# Exploring an antibody's interface with a DUF1059 protein

The target is a DUF1059 domain-containing protein from the TACK group.

Target sequence: MTLSINCKDVGDPVCTHTMYGETEEELMENAKKHGIEVHGYTEESFEEEMAKNLENFRKVIKTT

Starting antibody Fv: VH: QVQLQESGPGLVKPSQTLSLTCSFSGFSSSSSNVNLGWIRQPSGKGLEWLAHILRDGRKYYNPSLKSRLTISKDTSKNQVSLKITSVTAADTAVYFCAHIGFFGFLLDYWGQGTLVTVSS VL: DIQMTQSTSSLSASVGDRVTITCRASQSVDNRLNWYQQKPGKAVKLLIYYADTLESGVPSRFSGSGSGTDYTLTISSLQQEDFATYFCQQTFSAQWTFGQGTKLEIK

Computed backbone of the complex, before any changes:
Amino acid sequence: MTLSINCKDVGDPVCTHTMYGETEEELMENAKKHGIEVHGYTEESFEEEMAKNLENFRKVIKTT
Amino acid sequence: QVQLQESGPGLVKPSQTLSLTCSFSGFSSSSSNVNLGWIRQPSGKGLEWLAHILRDGRKYYNPSLKSRLTISKDTSKNQVSLKITSVTAADTAVYFCAHIGFFGFLLDYWGQGTLVTVSS
Amino acid sequence: DIQMTQSTSSLSASVGDRVTITCRASQSVDNRLNWYQQKPGKAVKLLIYYADTLESGVPSRFSGSGSGTDYTLTISSLQQEDFATYFCQQTFSAQWTFGQGTKLEIK
Repeated sequence: MTLSINCKDVGDPVCTHTMYGETEEELMENAKKHGIEVHGYTEESFEEEMAKNLENFRKVIKTT
Repeated sequence: QVQLQESGPGLVKPSQTLSLTCSFSGFSSSSSNVNLGWIRQPSGKGLEWLAHILRDGRKYYNPSLKSRLTISKDTSKNQVSLKITSVTAADTAVYFCAHIGFFGFLLDYWGQGTLVTVSS
Repeated sequence: DIQMTQSTSSLSASVGDRVTITCRASQSVDNRLNWYQQKPGKAVKLLIYYADTLESGVPSRFSGSGSGTDYTLTISSLQQEDFATYFCQQTFSAQWTFGQGTKLEIK
């Protein structure tokens, strides 16, 4: 079962990237990598925002 | 404690450039580099999004106003600025800056707004 | 762009009433819809995001519902402090748009 989340739902209205993972943990790690590489997060700032928003993050996860 | 404070000229003559500044503080210690946007409200009317700037430096403008708008960020001063060129009476409004939250582009913290009047 | 319509510009109600405010999008916004409260002299306050999720610190008498093009904000038992103007906003597209606002007056 593949989990996904669209970048536009978590930080950038024009970002067409979709993050994938087979587990929530893998999905979150891939989302962190994308946020750091593309959206100007540091590891600390991304983890801080994710911790504050974990339940909201889960609401936008899609299952294929 | 999150704080946002707009400042502007109060009165601007037609055809001039309107300059606005948003000073921000109280965001987490990991980020003085935050996502901020500008929204305006003419008297007795609705809200209109103008522009925003993301922490990665990308900028987005309302297409109906894009040629007249410039947004910029000075992280050393914790300030975001908006310029609107060639103003007319239609640009008279209260101007708000707002923080753009991590999710859903929600505007979770707003300043109190600053009134700008365009008049001869 | 996506037009957001709040068909009621002004609404009168009494303390204790159940109040609904509606918002219609010109196309589906897939629950990317926020509600804001504006009072004179105060900063605008986020109430609800993603159509139905309460922002932290917002009283539980506020709720959101809807899908597709049609969304509602409900106040289950109106309080004196709920006198304000309420705006919806879509964030489905990069070009954010707001409804025109619904002013709630306490009779």

All structures and effects on binding described here are computed predictions, not measurements.

## Candidate 1

The replacements are H:S28G and H:H52R (H: and L: mark the binder's heavy and light chains, target residues have no prefix, and each chain is numbered sequentially). H:S28 in CDR-H1 grazes E48, and H:H52 in CDR-H2 grazes P13.

The pair is expected to leave affinity intact, so the starting design remains the current lead. Neither new residue holds a contact, and H:Y60 loses its hydrogen bond to D12, apparently at little cost.

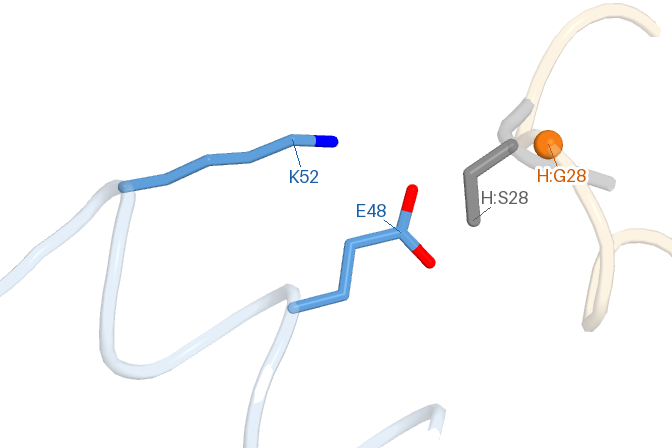
H:S28G with E48 and K52, showing the old side chain in gray, the new residue in orange and target residues in blue. The close-ups each come from a single predicted structure, whose polar contacts are dashed; the text goes by what most predictions agree on, which may be fewer bonds.

## Candidate 2

H:S28K puts a positive charge where serine brushes E48.

This variant's affinity is estimated to be close to the current lead's, and it is set aside. The lysine only skims E44 and E48, probably too loosely for the opposite charges to matter.

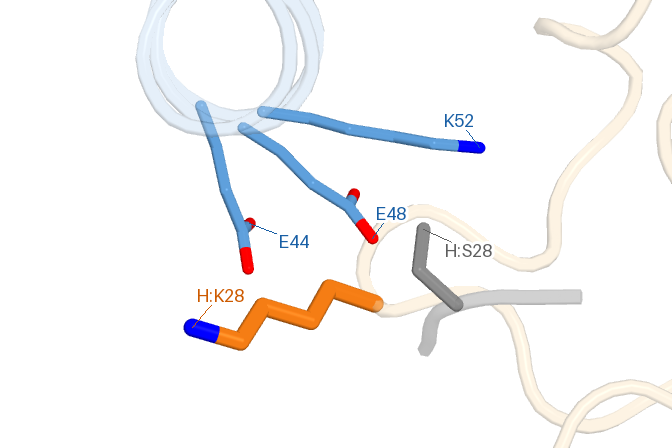
H:S28K with E44, E48 and K52.

## Candidate 3

H:F103E puts an acid in place of a CDR-H3 ring nestled against V10, N53, N56, F57 and V60.

The computed verdict is reduced binding. No reliable bound arrangement emerges, but a charge plausibly suits this partly hydrophobic patch poorly.

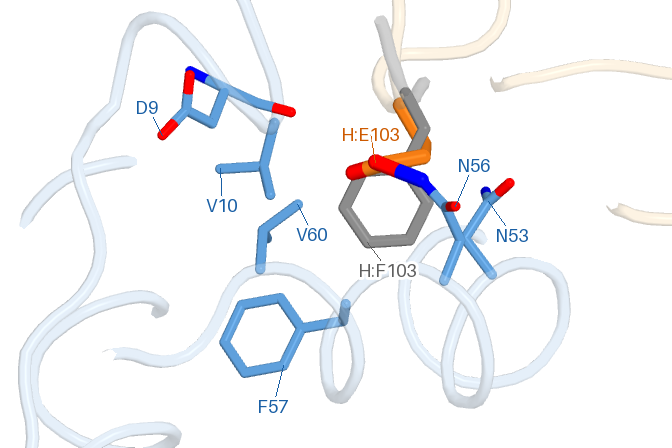
H:F103E with V10, N53, N56, F57 and V60.

## Candidate 4

This candidate combines H:L54F, H:R55G, L:V29I and L:Q95Y. In CDR-H2, H:L54 grazes G11 and D12, while H:R55 lies against H39, G40 and Y41, hydrogen-bonding to the last. Neither light-chain residue has a steady contact.

Set against the current lead, the variant is a weaker predicted binder. Its placement is uncertain. Losing the arginine's contacts may contribute, though no replacement is isolated.

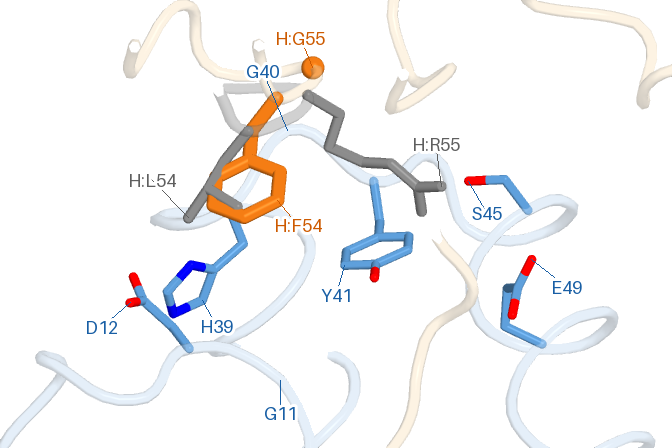
H:R55G and H:L54F with G11, D12, H39, G40 and Y41.

## Candidate 5

H:Y60L removes a CDR-H2 tyrosine that hydrogen-bonds to D12 and rests on V14.

The replacement is expected to preserve affinity and is not kept. Leucine makes no lasting contact, while H:F105 gains packing against K8. The tyrosine's contacts appear dispensable.

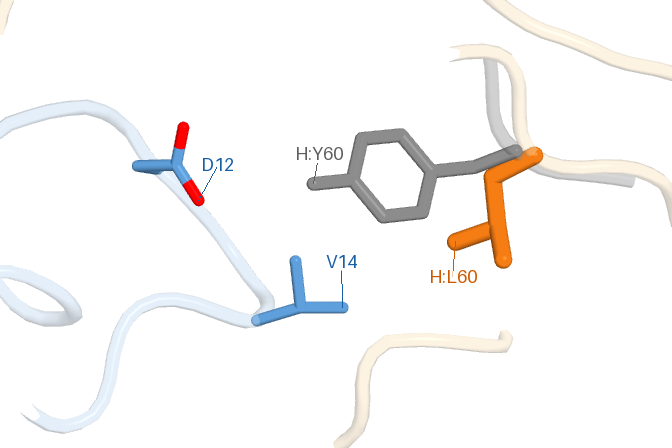
H:Y60L with D12 and V14.

## Candidate 6

H:L106A shortens a CDR-H3 residue with no steady target contact, and L:F92Y adds a hydroxyl to a CDR-L3 ring that brushes K8.

Affinity is estimated to be higher, and this variant becomes the current lead. The alanine holds no contact and the tyrosine merely grazes P13. Elsewhere, H:D108 forms a salt bridge with K52, L:R32 hydrogen-bonds to the K8 backbone, and L:Y49 to N53. The H:Y60 bond to D12 and some light-chain packing disappear. The benefit looks indirect and cannot be assigned to either replacement.

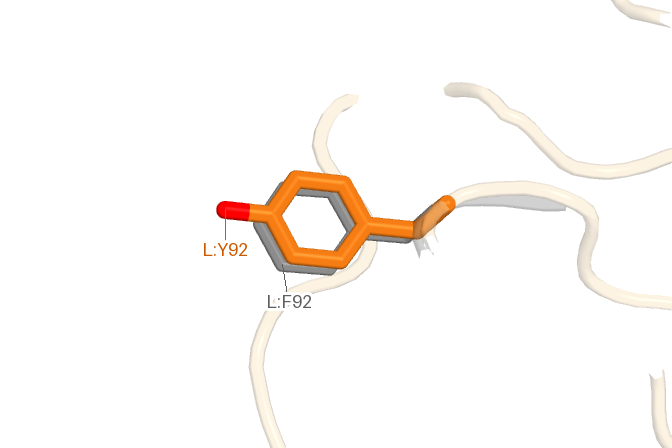
L:F92Y, with the old binder overlaid on the new pose and no target residue close enough to draw.

## Candidate 7

H:F103L comes with L:S93W. The phenylalanine sits against V10, N53, N56 and F57, and the serine skims P13.

The predicted verdict is reduced binding. Leucine retains only N56 and F57, tryptophan finds no steady partner, and the H:D108 salt bridge breaks. Leucine may underfill the patch, although the tryptophan could share responsibility.

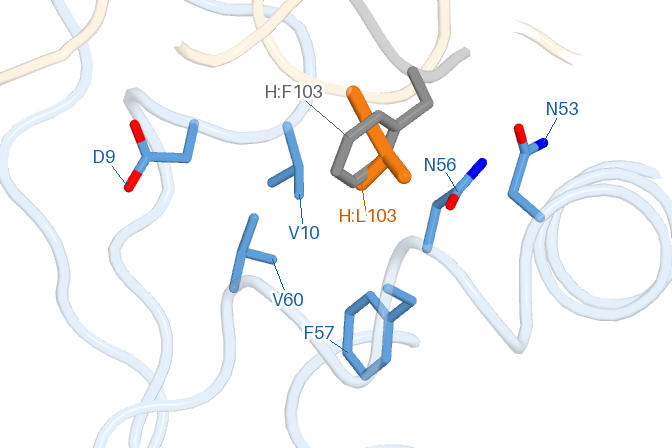
H:F103L with V10, N53, N56 and F57.

## Candidate 8

H:D56N is paired with L:Y92L. The CDR-H2 aspartate packs against and hydrogen-bonds to H39, but lies near the similarly charged D12. The tyrosine lightly touches P13.

The variant is modelled as a weaker binder than the current lead. Asparagine keeps the packing without the hydrogen bond, leucine has no stable contact, and L:R32 releases the K8 backbone. Together, such losses may outweigh relief from charge repulsion.

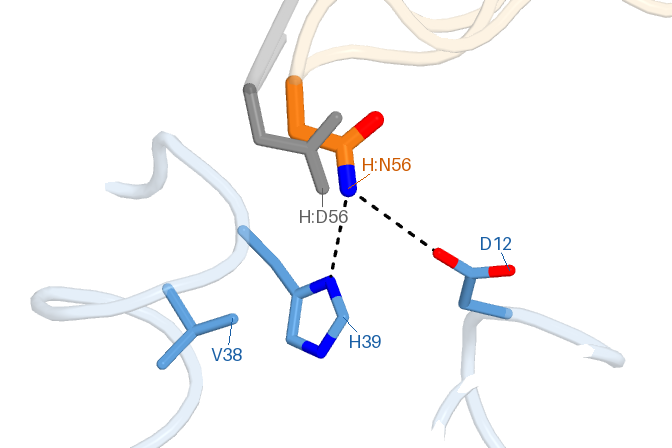
H:D56N with D12, V38 and H39.

## Candidate 9

H:F103N substitutes a small polar amide for the ring contacting V10, N53, N56 and F57.

This is expected to lower affinity. Asparagine only brushes N53. Taken with the glutamate and leucine variants, this suggests that the site prefers a large aromatic surface.

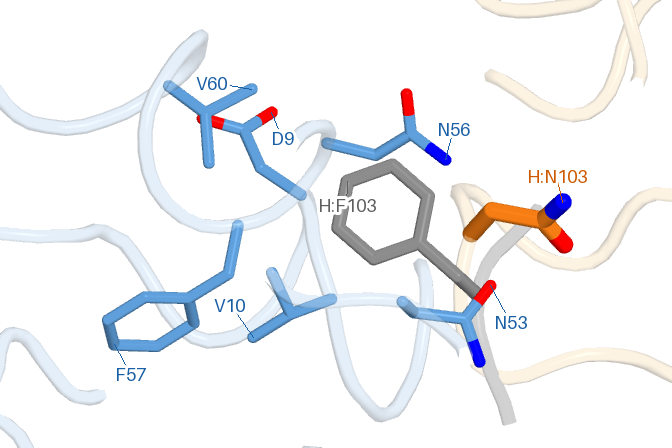
H:F103N with V10, N53, N56 and F57.

## Candidate 10

H:G101E, L:D52N, L:T53K and L:T91S arrive together. H:G101 in CDR-H3 has no steady contact. In CDR-L2, L:D52 grazes K59 and L:T53 hydrogen-bonds to N56, while L:T91 in CDR-L3 skims G11.

Estimated affinity is close to that of the current lead, which stays. The glutamate hydrogen-bonds to N53 but approaches the negative E49. L:K53 trades the N56 bond for packing against K59, L:N52 loses touch, and L:S91 grazes G11 and P13. Gains and losses may cancel.

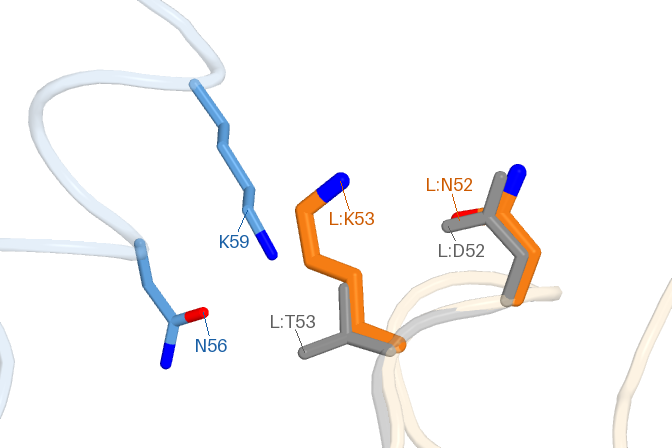
L:T53K and L:D52N with N56 and K59, the old binder overlaid on the new pose.

## Candidate 11

L:T91Y places a bulky ring where threonine brushes G11.

The computed verdict is weaker binding. Tyrosine only skims K8, D9 and P13, while H:F102 leaves V10, and the hydrogen bonds from H:D56 to H39 and L:R32 to K8 vanish. The bulk probably unsettles the surrounding interface.

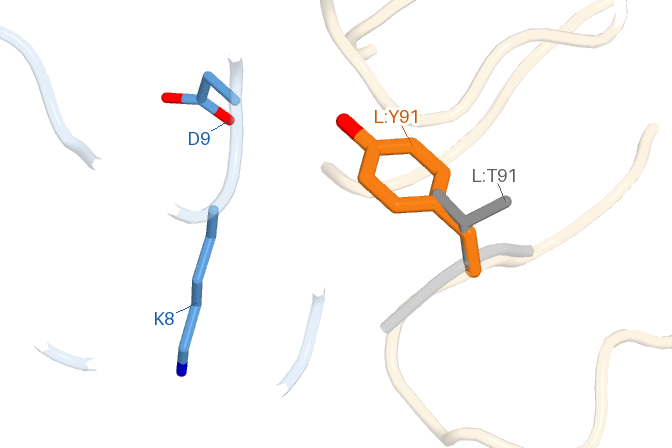
L:T91Y with K8 and D9, the old binder overlaid on the new pose.

## Candidate 12

H:N35D adds a negative charge at a CDR-H1 position that lightly touches Y41.

The variant is predicted to bind about as well as the current lead and is not adopted. Aspartate touches Y41 just as lightly. New contacts from H:S29 to E44 and H:N33 to S45 may offset the lost H:D56 bond to H39.

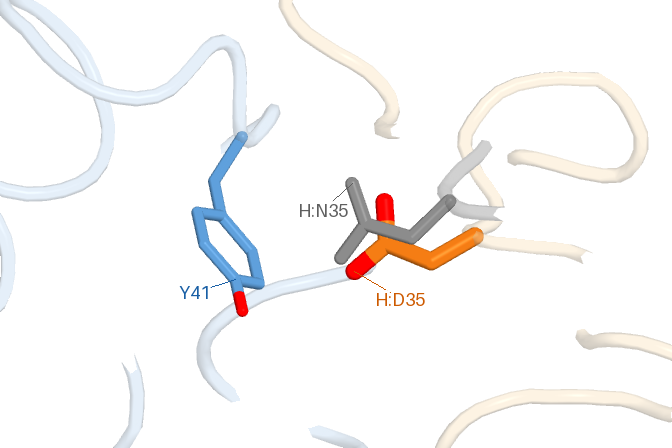
H:N35D with Y41.

## Candidate 13

H:G101E now appears alone, replacing the glycine that has no steady target contact.

It is expected to raise affinity and joins the current lead. Glutamate forms a salt bridge with K52, hydrogen-bonds to N53 and lies against E49. H:F102 shifts from Y41, F46 and E49 toward D12 and H39. The salt bridge, absent in candidate 10, plausibly helps outweigh repulsion from E49.

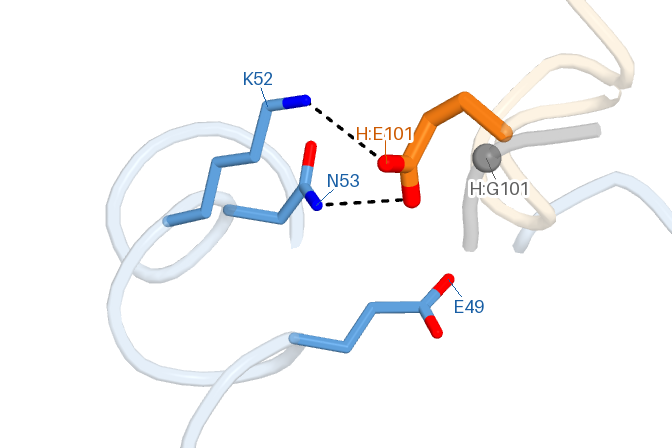
H:G101E with E49, K52 and N53.

## Candidate 14

This candidate combines H:N35D, H:Y60F, L:T91S and L:W96P. H:Y60 rests on V14, L:T91 grazes G11 and P13, and the others currently hold no contact.

Affinity is estimated to exceed the current lead's, so all four are carried forward. H:F60 and L:S91 keep their predecessors' contacts, H:D35 brushes Y41, and L:P96 has no steady partner. H:F102 returns to Y41, F46 and E49, leaving V10, D12 and H39. The replacements' own contacts do not explain the gain, which may reflect how the loops settle.

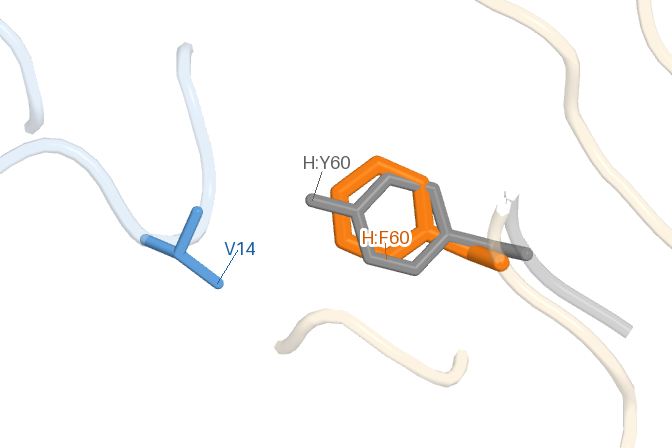
H:Y60F with V14.

## Candidate 15

H:G104P replaces a CDR-H3 glycine whose backbone hydrogen-bonds to the backbone of V10.

The predicted verdict is greatly reduced binding. Proline loses that bond and merely grazes N53, while H:F102 leaves F46, E49 and F57. Proline lacks an amide hydrogen and restricts backbone angles, and either property could disrupt this close approach.

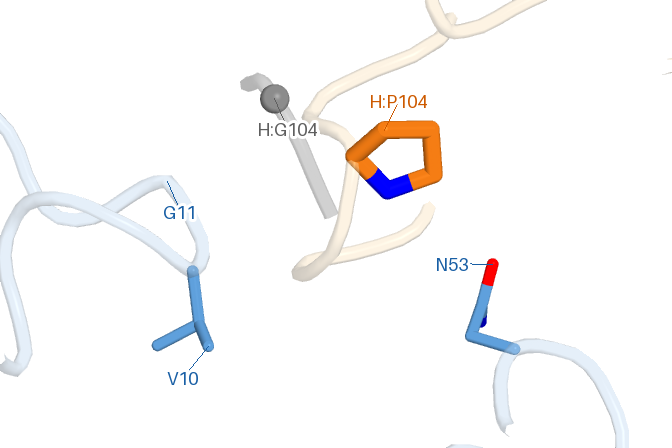
H:G104P with V10, G11 and N53.

## Candidate 16

L:Y50K replaces a CDR-L2 tyrosine that hydrogen-bonds to the D9 backbone.

Against the current lead, the variant is a weaker modelled binder. Lysine keeps the bond, and H:F102 and H:F103 rearrange their packing. These contacts offer no clear explanation for the loss.

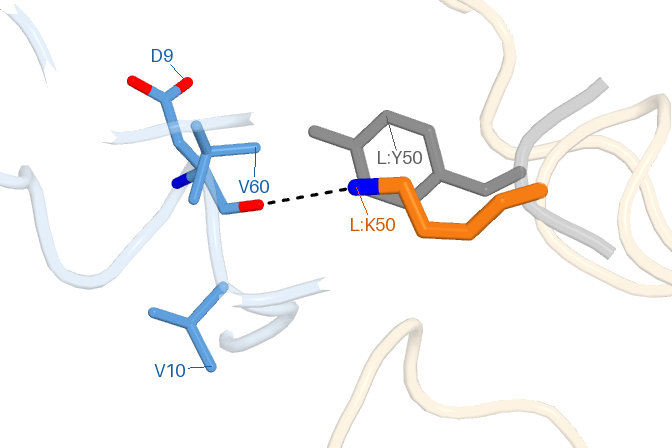
L:Y50K with D9, V10 and V60.

## Candidate 17

The replacements are H:N33F, H:R55M, H:G104P and L:Y92A. H:N33 grazes G40, H:R55 lies against G40 and Y41, H:G104 bonds to the V10 backbone, and L:Y92 meets K8 through packing and a backbone hydrogen bond.

Together they are expected to lower affinity sharply. H:F33 rests on Y41 and S45, and H:M55 retains Y41, but the proline and alanine hold no contacts. Candidate 15 suggests that the proline could suffice to cause this drop.

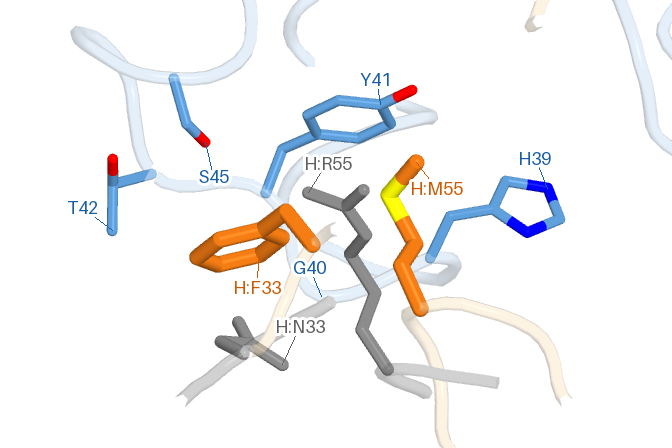
H:R55M and H:N33F with G40, Y41 and S45.

## What this target wants from a binder

Candidate 14 is the best design overall, predicted to bind far better than the start and with a confidently modelled interface. It carries H:N35D, H:Y60F, H:G101E, H:L106A, L:T91S, L:F92Y and L:W96P.

Final sequence: VH: QVQLQESGPGLVKPSQTLSLTCSFSGFSSSSSNVDLGWIRQPSGKGLEWLAHILRDGRKFYNPSLKSRLTISKDTSKNQVSLKITSVTAADTAVYFCAHIEFFGFALDYWGQGTLVTVSS VL: DIQMTQSTSSLSASVGDRVTITCRASQSVDNRLNWYQQKPGKAVKLLIYYADTLESGVPSRFSGSGSGTDYTLTISSLQQEDFATYFCQQSYSAQPTFGQGTKLEIK

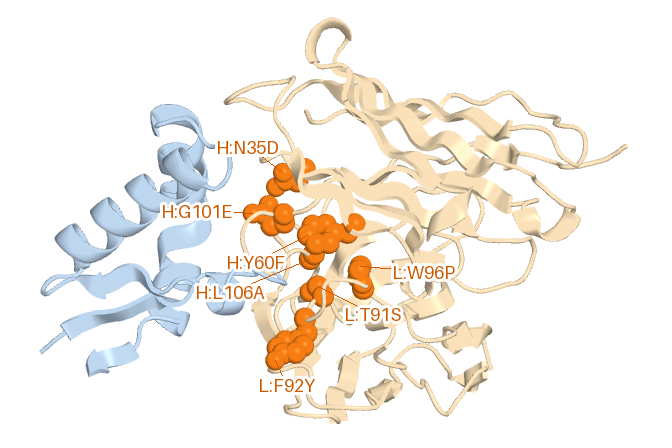
The final complex, with the target pale blue, the binder pale orange and side chains that differ from the start as orange spheres.

The predictions favor an interface centered on CDR-H3: glutamate at H:101 to meet K52 and N53, phenylalanine at H:103 to cover V10, N53, N56 and V60, and glycine at H:104 to pair with the V10 backbone. The rings of H:F102 and H:F105, never varied, add packing around Y41 and P13 respectively.

Around this core, H:R58 and L:R32, also unvaried, form salt bridges with D12 and D9 respectively. The predictions favor keeping tyrosine at L:50 and a small residue at L:91. Support for H:R55, H:D56 and L:Y92 is less direct because it comes only from combined replacements, while H:28 and H:60 appear tolerant.

They disfavor smaller or polar side chains at H:103, lysine at L:50, a bulky ring at L:91 and, most strongly, proline at H:104.